The target is the biotin carboxyl carrier protein subunit of acetyl-CoA carboxylase from Lewinellaceae.

Target sequence: MDKMTATVADQSFDLSGEELAGLDIVGPFHGKYHLLLGGESFACELIDTDAFGKRMTVSVNRRRFTVELADAYDRIVQELGLATTVANQSNEVTAPMPGLILQVMAEQGSVVEAGTPLLVLEAMKMENVIKAEGNGTVKAVKVSVGEAVDKRQLLIEME

Starting binder: GSRILEIARELYERLRQLREEFPRTRFGTEEQERAERAGERMIRDPGGSEEEQRRVLEMLLRAVIRYQNTVAILAIMVKEARNQ

Here is the predicted structure of the unmutated complex.
Amino acid sequence: MDKMTATVADQSFDLSGEELAGLDIVGPFHGKYHLLLGGESFACELIDTDAFGKRMTVSVNRRRFTVELADAYDRIVQELGLATTVANQSNEVTAPMPGLILQVMAEQGSVVEAGTPLLVLEAMKMENVIKAEGNGTVKAVKVSVGEAVDKRQLLIEME
Amino acid sequence: GSRILEIARELYERLRQLREEFPRTRFGTEEQERAERAGERMIRDPGGSEEEQRRVLEMLLRAVIRYQNTVAILAIMVKEARNQ
């Protein structure tokens, strides 16, 4: 059974798989969980987390905690380069230079791969195709055809 | 190859064990279901390319880690709340 270490406010806690197996958790139901322990119910909510659940903000009975975890898989993730691949996805597509939006191919909710054309920007009398840097889903398109944009202006928000 | 497949099998079995231990709980449910289906397919038919195996391994690893970490965080927070 793998051993995990959690850190909360500079205090470290070790957990065994046996401790985890004894938990009675119900959920999620509308983003909320109920944990039953010793005849008591605790209302829990996962408020925020990074890509691998290594750093989380959770709520237990309306108290918030920020927790960092270390587990046996940290070394494997680094050895295989998986964290670099997953962590390199950008949430924002910004303009590399000032210009005019000529075409928008991206749509809200679209699933895209690295290299997928998202929009066309005219700069210095040239068309520049802005492509997705990684795999993802388009959350929002912040610009329209004919709009003039500045360098680093947010064009597309990714999930 | 065979190292990727071996690790992926271990992660698939771990993900299944976690679901059996918490049958009423679904953490990141769509992601978990996709990872579980991909792992099951790979184990039943392990003839995929190294790239396909690596992709399935990544899905499984991500799902297992998130599940375990979420459960561990909730358990720790309840223990702390109960001791106060």
């Amino acid at each position: 059974m793998d051993k995990m270490t959690a850190t909360v406010a500079d205090q470290s806690f070790d957990l065994s798989g046996e401790e985890l197996a004894g938990l009675d958790i119900v959920g999620p139901f509308h983003g909320k969980y109920h944990l039953l322990l010793g005849g008591e119910s605790f209302a829990c909510e996962l408020i925020d987390t990074d890509a691998f659940g290594k750093r989380m903000t959770v709520s237990v009975n309306r108290r918030r905690f920020t927790v960092e975890l270390a587990d046996a898989y940290d070394r494997i993730v680094q050895e295989l380069g998986l964290a670099t691949t997953v962590a390199n996805q950008s949430n924002e597509v910004t303009a590399p230079m000032p210009g005019l939006i000529l075409q928008v191919m991206a749509e809200q909710g679209s699933v895209v791969e690295a290299g997928t054309p998202l929009l066309v920007l005219e700069a210095m009398k040239m068309e520049n195709v802005i492509k997705a840097e990684g795999n993802g889903t388009v959350k929002a398109v912040k610009v329209s055809v004919g709009e003039a944009v500045d360098k680093r202006q947010l064009l597309i928000e990714m999930e | 190859g065979s190292r990727i497949l071996e690790i992926a099998r271990e992660l698939y079995e771990r993900l299944r064990q976690l679901r059996e231990e918490f049958p009423r709980t679904r953490f990141g449910t769509e992601e978990q279901e996709r990872a579980e289906r991909a792992g099951e397919r790979m184990i039943r038919d392990p003839g995929g390319s190294e790239e396909e195996q690596r992709r399935v391994l990544e899905m499984l690893l991500r799902a297992v880690i998130r599940y375990q970490n979420t459960v561990a965080i909730l358990a720790i927070m309840v223990k702390e709340a109960r001791n106060q």

Every structure and binding effect described here is computed, and none has been measured.

The first variant changes binder arginine 54 to leucine and glutamine 68 to leucine, and it scores below the starting design, which remains the baseline. Arg54 hydrogen-bonds to the backbone of target Leu80, and Gln68 rests against target Met4. Leucine has no polar side-chain group, but the variant yields no reliable pose, so the cause is uncertain.

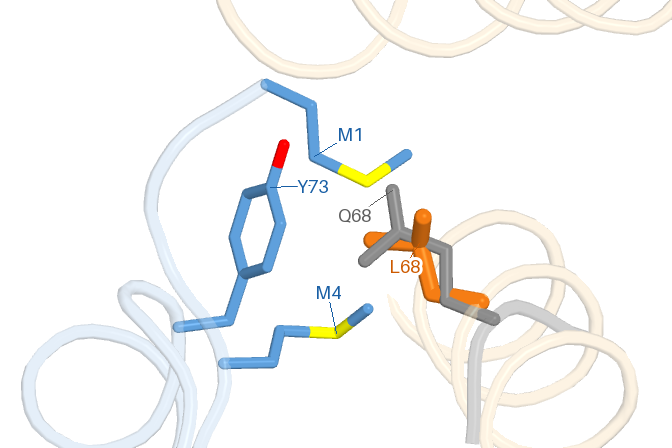
Binder glutamine 68 to leucine near target Met1, Met4 and Tyr73, with the old side chain gray, the new one orange and the target blue. Throughout, dashed lines are the polar contacts of just the one model drawn; a bond that most other predictions lack is treated as absent in the text.

With glutamate 21 to arginine and arginine 66 to lysine, predicted affinity is essentially unchanged, and the baseline stands. Binder Arg21 leans more closely on target Ala21, while Lys66 gives up a hydrogen bond to the backbone of target Ala51. Either these small changes cancel or neither matters much.

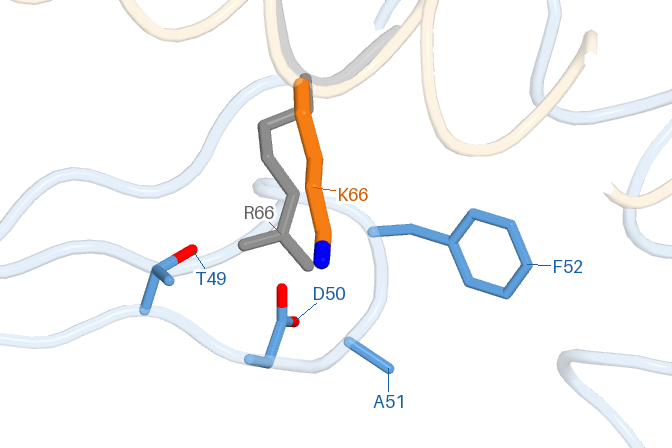
Arginine 66 to lysine, beside target Asp50, Ala51 and Phe52.

Changing leucine 5 to arginine and phenylalanine 27 to isoleucine is predicted to be tolerated, without improving on the baseline. Binder position 5 makes no lasting target contact either way. Ile27 loses target Ile25, keeps target Tyr33 and adds a backbone hydrogen bond to target Gly27, so an aromatic ring seems optional here.

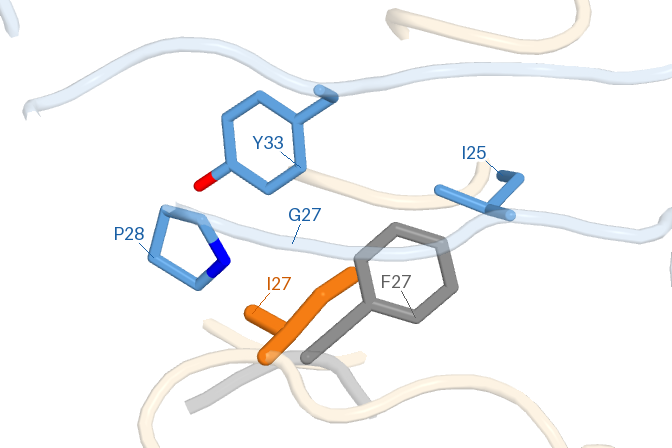
Phenylalanine 27 to isoleucine, near target Ile25, Gly27 and Tyr33.

The next variant combines asparagine 69 to arginine, valine 78 to serine and arginine 82 to glutamine. The modelled interaction gets stronger, and this becomes the baseline.

Binder Asn69 bonded to the backbone of target Gly53. The longer, positive Arg69 bonds to the backbone of target Phe52 and forms salt bridges with target Asp71 and Asp74, despite the like charge of target Lys54 nearby. Ser78 keeps only target Phe42 from valine's hydrophobic contacts, while Gln82 adds hydrogen bonds to target Glu40 and the Leu37 backbone. The new polar pairings plausibly explain the gain, though no edit is isolated.

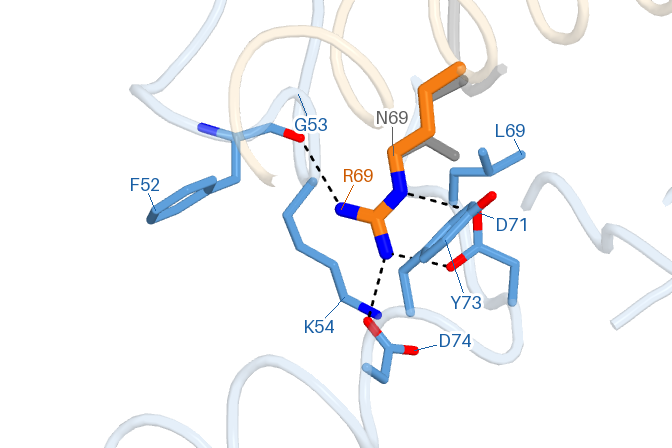
Asparagine 69 to arginine, among target Phe52, Lys54, Asp71 and Asp74.

Arginine 26 to asparagine with glutamine 68 to lysine makes computed binding go down, so both are dropped. Binder position 26 keeps its backbone hydrogen bond to target Gly27. Lys68 moves from target Leu20 to Tyr73, and binder Arg66 and Arg69 lose hydrogen bonds to the target backbone. An extra positive charge may unsettle these neighbours.

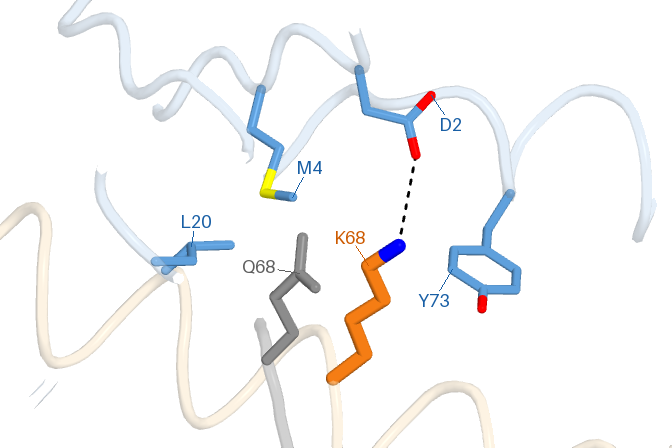
Glutamine 68 to lysine, near target Met4, Leu20 and Tyr73.

Pairing glutamate 58 to methionine with serine 78 to asparagine is predicted to be severely damaging, and the baseline holds. Binder Met58 gains contact with target Leu82, while Asn78 trades target Phe42 for Leu35. An amide may suit this hydrophobic patch less well than serine or valine, but the contacts do not explain so large a drop.

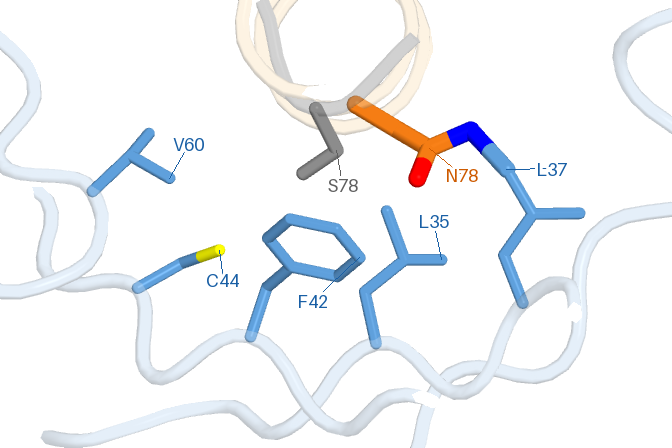
Serine 78 to asparagine, beside target Leu35, Leu37 and Phe42.

After arginine 26 to tyrosine and arginine 69 to glutamine, predicted affinity is far lower, and neither edit is kept. No trustworthy pose emerges. Neutral glutamine cannot reproduce the salt bridges from binder Arg69 to target Asp71 and Asp74, a likely cost, although the tyrosine may also contribute.

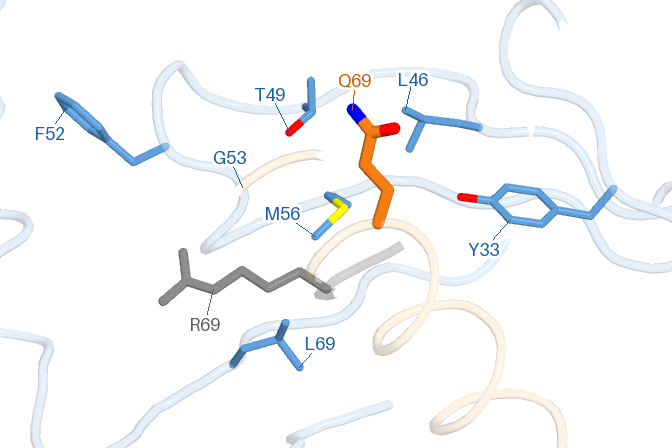
Arginine 69 to glutamine, with target Phe52, Gly53 and Leu69.

Threonine 25 to phenylalanine together with isoleucine 73 to alanine scores above the baseline and replaces it. Binder Thr25 offered a backbone hydrogen bond to target Gly27, whereas Phe25 lays its ring against target Ile25 and Tyr33. Ala73 largely withdraws from target Met56, Val58, Val67 and Leu69, which isoleucine touched. The ring may outweigh that loss, or the smaller residue may let the helix settle better.

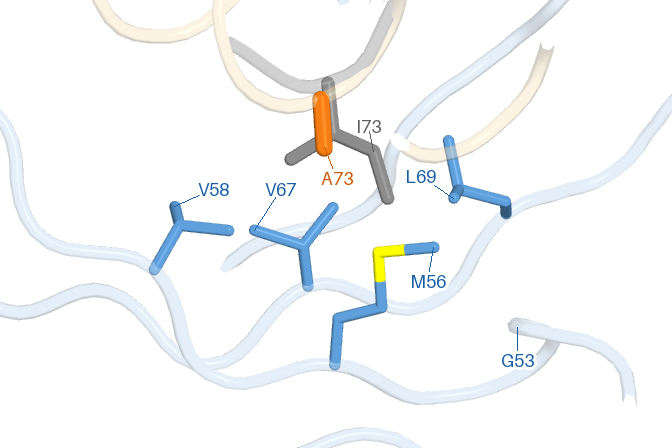
Isoleucine 73 to alanine, facing target Met56, Val58, Val67 and Leu69.

Computed binding holds about level with arginine 54 to tyrosine and glutamate 80 to lysine, leaving the baseline in place. Binder Tyr54 preserves the hydrogen bond to the backbone of target Leu80, so a donor may matter more there than a charge. Lys80 stays against target Phe13 and also reaches Phe65.

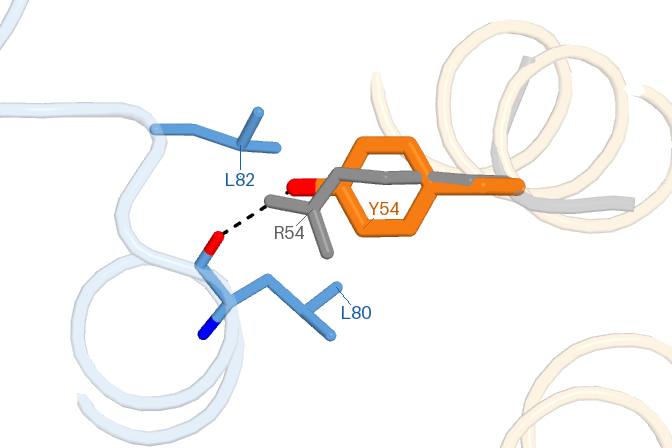
Arginine 54 to tyrosine, next to target Leu80 and Leu82.

Another variant carries arginine 26 to asparagine, arginine 69 to tyrosine and glutamine 82 to leucine. It scores far below the baseline and is discarded. No pose is dependable, but tyrosine lacks the charge that pairs binder Arg69 with the target aspartates, and leucine lacks the amide with which binder Gln82 bonds to the backbone of target Leu37. Asn26 appeared earlier with the pose intact, which casts more suspicion on its companions.

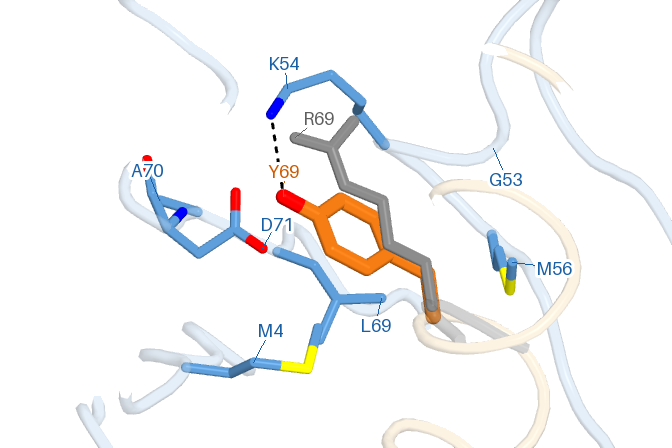
Arginine 69 to tyrosine, near target Gly53, Leu69 and Asp71.

With phenylalanine 22 to tryptophan, leucine 74 to arginine and isoleucine 76 to leucine, the modelled interaction gets much weaker, and all are set aside. The binder shifts position. Its Trp22 leaves target Leu20, Leu23 and Ile25 for Met1 and Gly17. Arg74 abandons target Cys44 and Val58 and bonds to the Gly27 backbone, while Leu76 retains target Phe13 and Leu15 but loses Ala6. Putting a charge into leucine's hydrophobic site is a plausible cause.

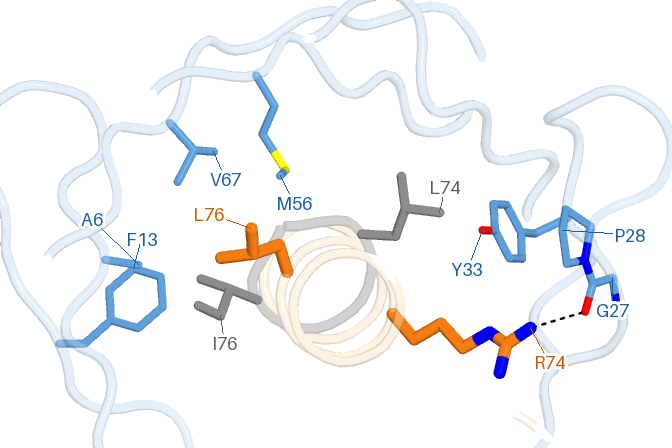
Isoleucine 76 to leucine and leucine 74 to arginine, with target Phe13, Gly27 and Tyr33.

Combining arginine 24 to glutamine, leucine 61 to lysine and arginine 62 to lysine sends computed binding sharply down, so the baseline stays. The complex cannot be placed with confidence. In the baseline, binder Arg24 forms a salt bridge with target Asp24, Leu61 sits against target Ile76 and Val77, and Arg62 lies on target Phe52. Losing an ion pair and charging a hydrophobic contact could both hurt.

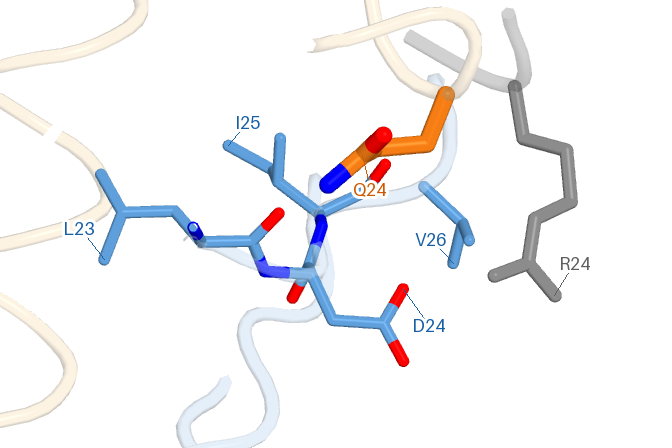
Arginine 24 to glutamine near target Asp24 and Val26, with the variant laid onto the earlier design's pose.

For glutamine 68 to phenylalanine plus leucine 74 to alanine, predicted affinity is much lower, and the pair is rejected. Binder Phe68 keeps glutamine's contacts and adds target Tyr73, so more contact does not guarantee a better prediction. Ala74 still touches target Tyr33 and Cys44 but no longer reaches Val58, perhaps leaving the site underfilled.

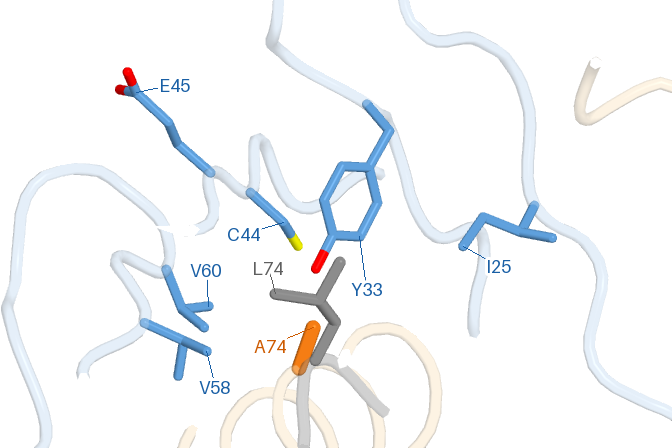
Leucine 74 to alanine, among target Tyr33, Cys44 and Val58.

Leucine 61 to histidine with glutamine 82 to methionine is predicted to be highly damaging and is not carried forward. The more polar binder His61 keeps target Val77 but loses Ile76. Met82 lies against target Glu40 and Phe42 without glutamine's hydrogen bond to the Leu37 backbone. Each edit arguably gives its site the opposite of the polarity it prefers.

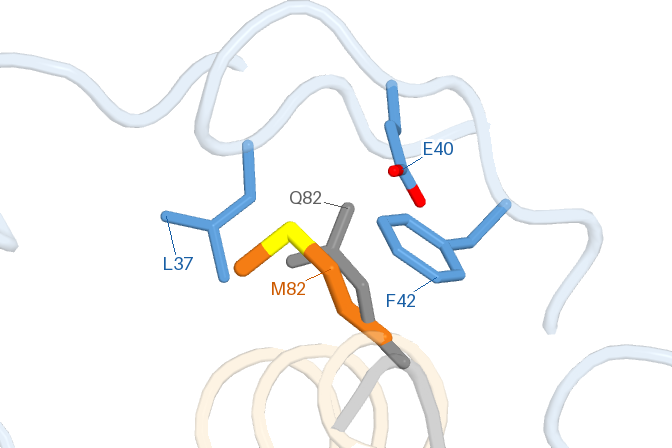
Glutamine 82 to methionine near target Leu37, Glu40 and Phe42, with the old binder laid onto the new pose.

When isoleucine 65 to methionine accompanies alanine 72 to glycine, computed binding goes up, giving a new baseline. Flexible binder Met65 keeps target Phe52 and Tyr73 and extends to Val77. Gly72 only grazes target Met4, where alanine rested, and binder Arg69 now reaches that methionine. Binder Gln68 also gains a hydrogen bond to target Asp71. Removing the methyl group may make room for this rearrangement, though either edit could be responsible.

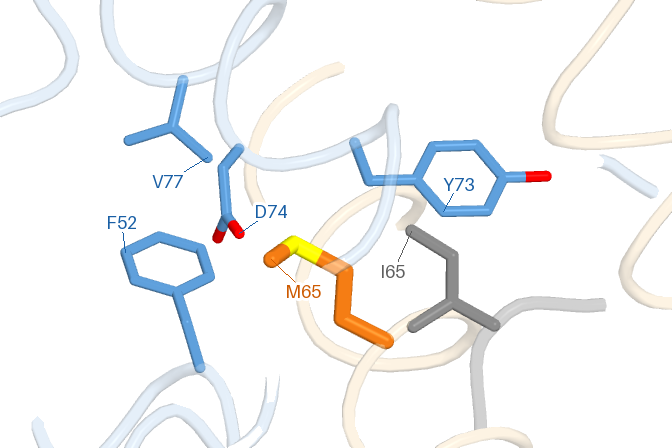
Isoleucine 65 to methionine, against target Phe52, Tyr73 and Val77.

Arginine 69 to lysine and leucine 74 to methionine leave the modelled interaction about as strong as before, and the baseline is retained. Binder Lys69 keeps the salt bridge to target Asp74, though not to Asp71. Met74 holds target Tyr33 and Cys44, exchanging Val58 for Glu45 and Leu46. Preserving charge at one site and hydrophobic bulk at the other appears sufficient.

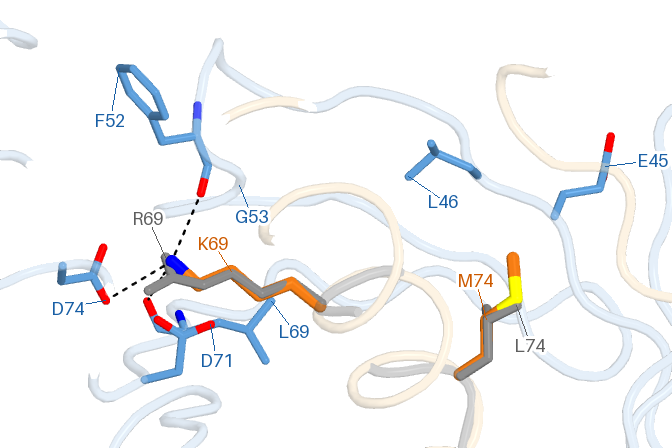
Arginine 69 to lysine and leucine 74 to methionine, with target Leu46, Asp71 and Asp74.

The best design scores far above the start and has a confidently predicted interface. It carries Phe25, Met65, Arg69, Gly72, Ala73, Ser78 and Gln82.

Final binder: GSRILEIARELYERLRQLREEFPRFRFGTEEQERAERAGERMIRDPGGSEEEQRRVLEMLLRAVMRYQRTVGALAIMSKEAQNQ

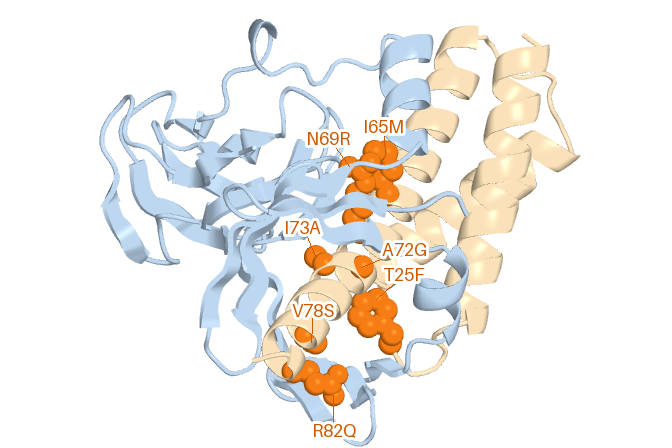
The final complex, with the target pale blue, the binder pale orange and side chains that differ from the start as orange spheres.

The predictions favor a binder whose third helix carries most of the interface, though each preference is inferred from grouped edits. Hydrophobic side chains suit binder position 61 against target Ile76 and Val77, position 65 against target Phe52 and Tyr73, and position 74, as leucine or methionine, against target Tyr33 and Cys44. Binder Ile76 and Met77 cover the patch around target Phe13, while small residues fit at binder positions 72, 73 and 78.

Among polar contacts, the models favor arginine or lysine at binder position 69, facing target Asp71 and Asp74, and glutamine at 68 and 82. In the binder's loop, they favor Phe25 on target Ile25 and Tyr33, with Phe22 retained and Arg24 paired with target Asp24. The changes to avoid, by these predictions, are removing the charge at binder position 69, putting polar or charged groups at 61 or 74, shrinking 74, placing asparagine at 78, and making 68 or 82 hydrophobic.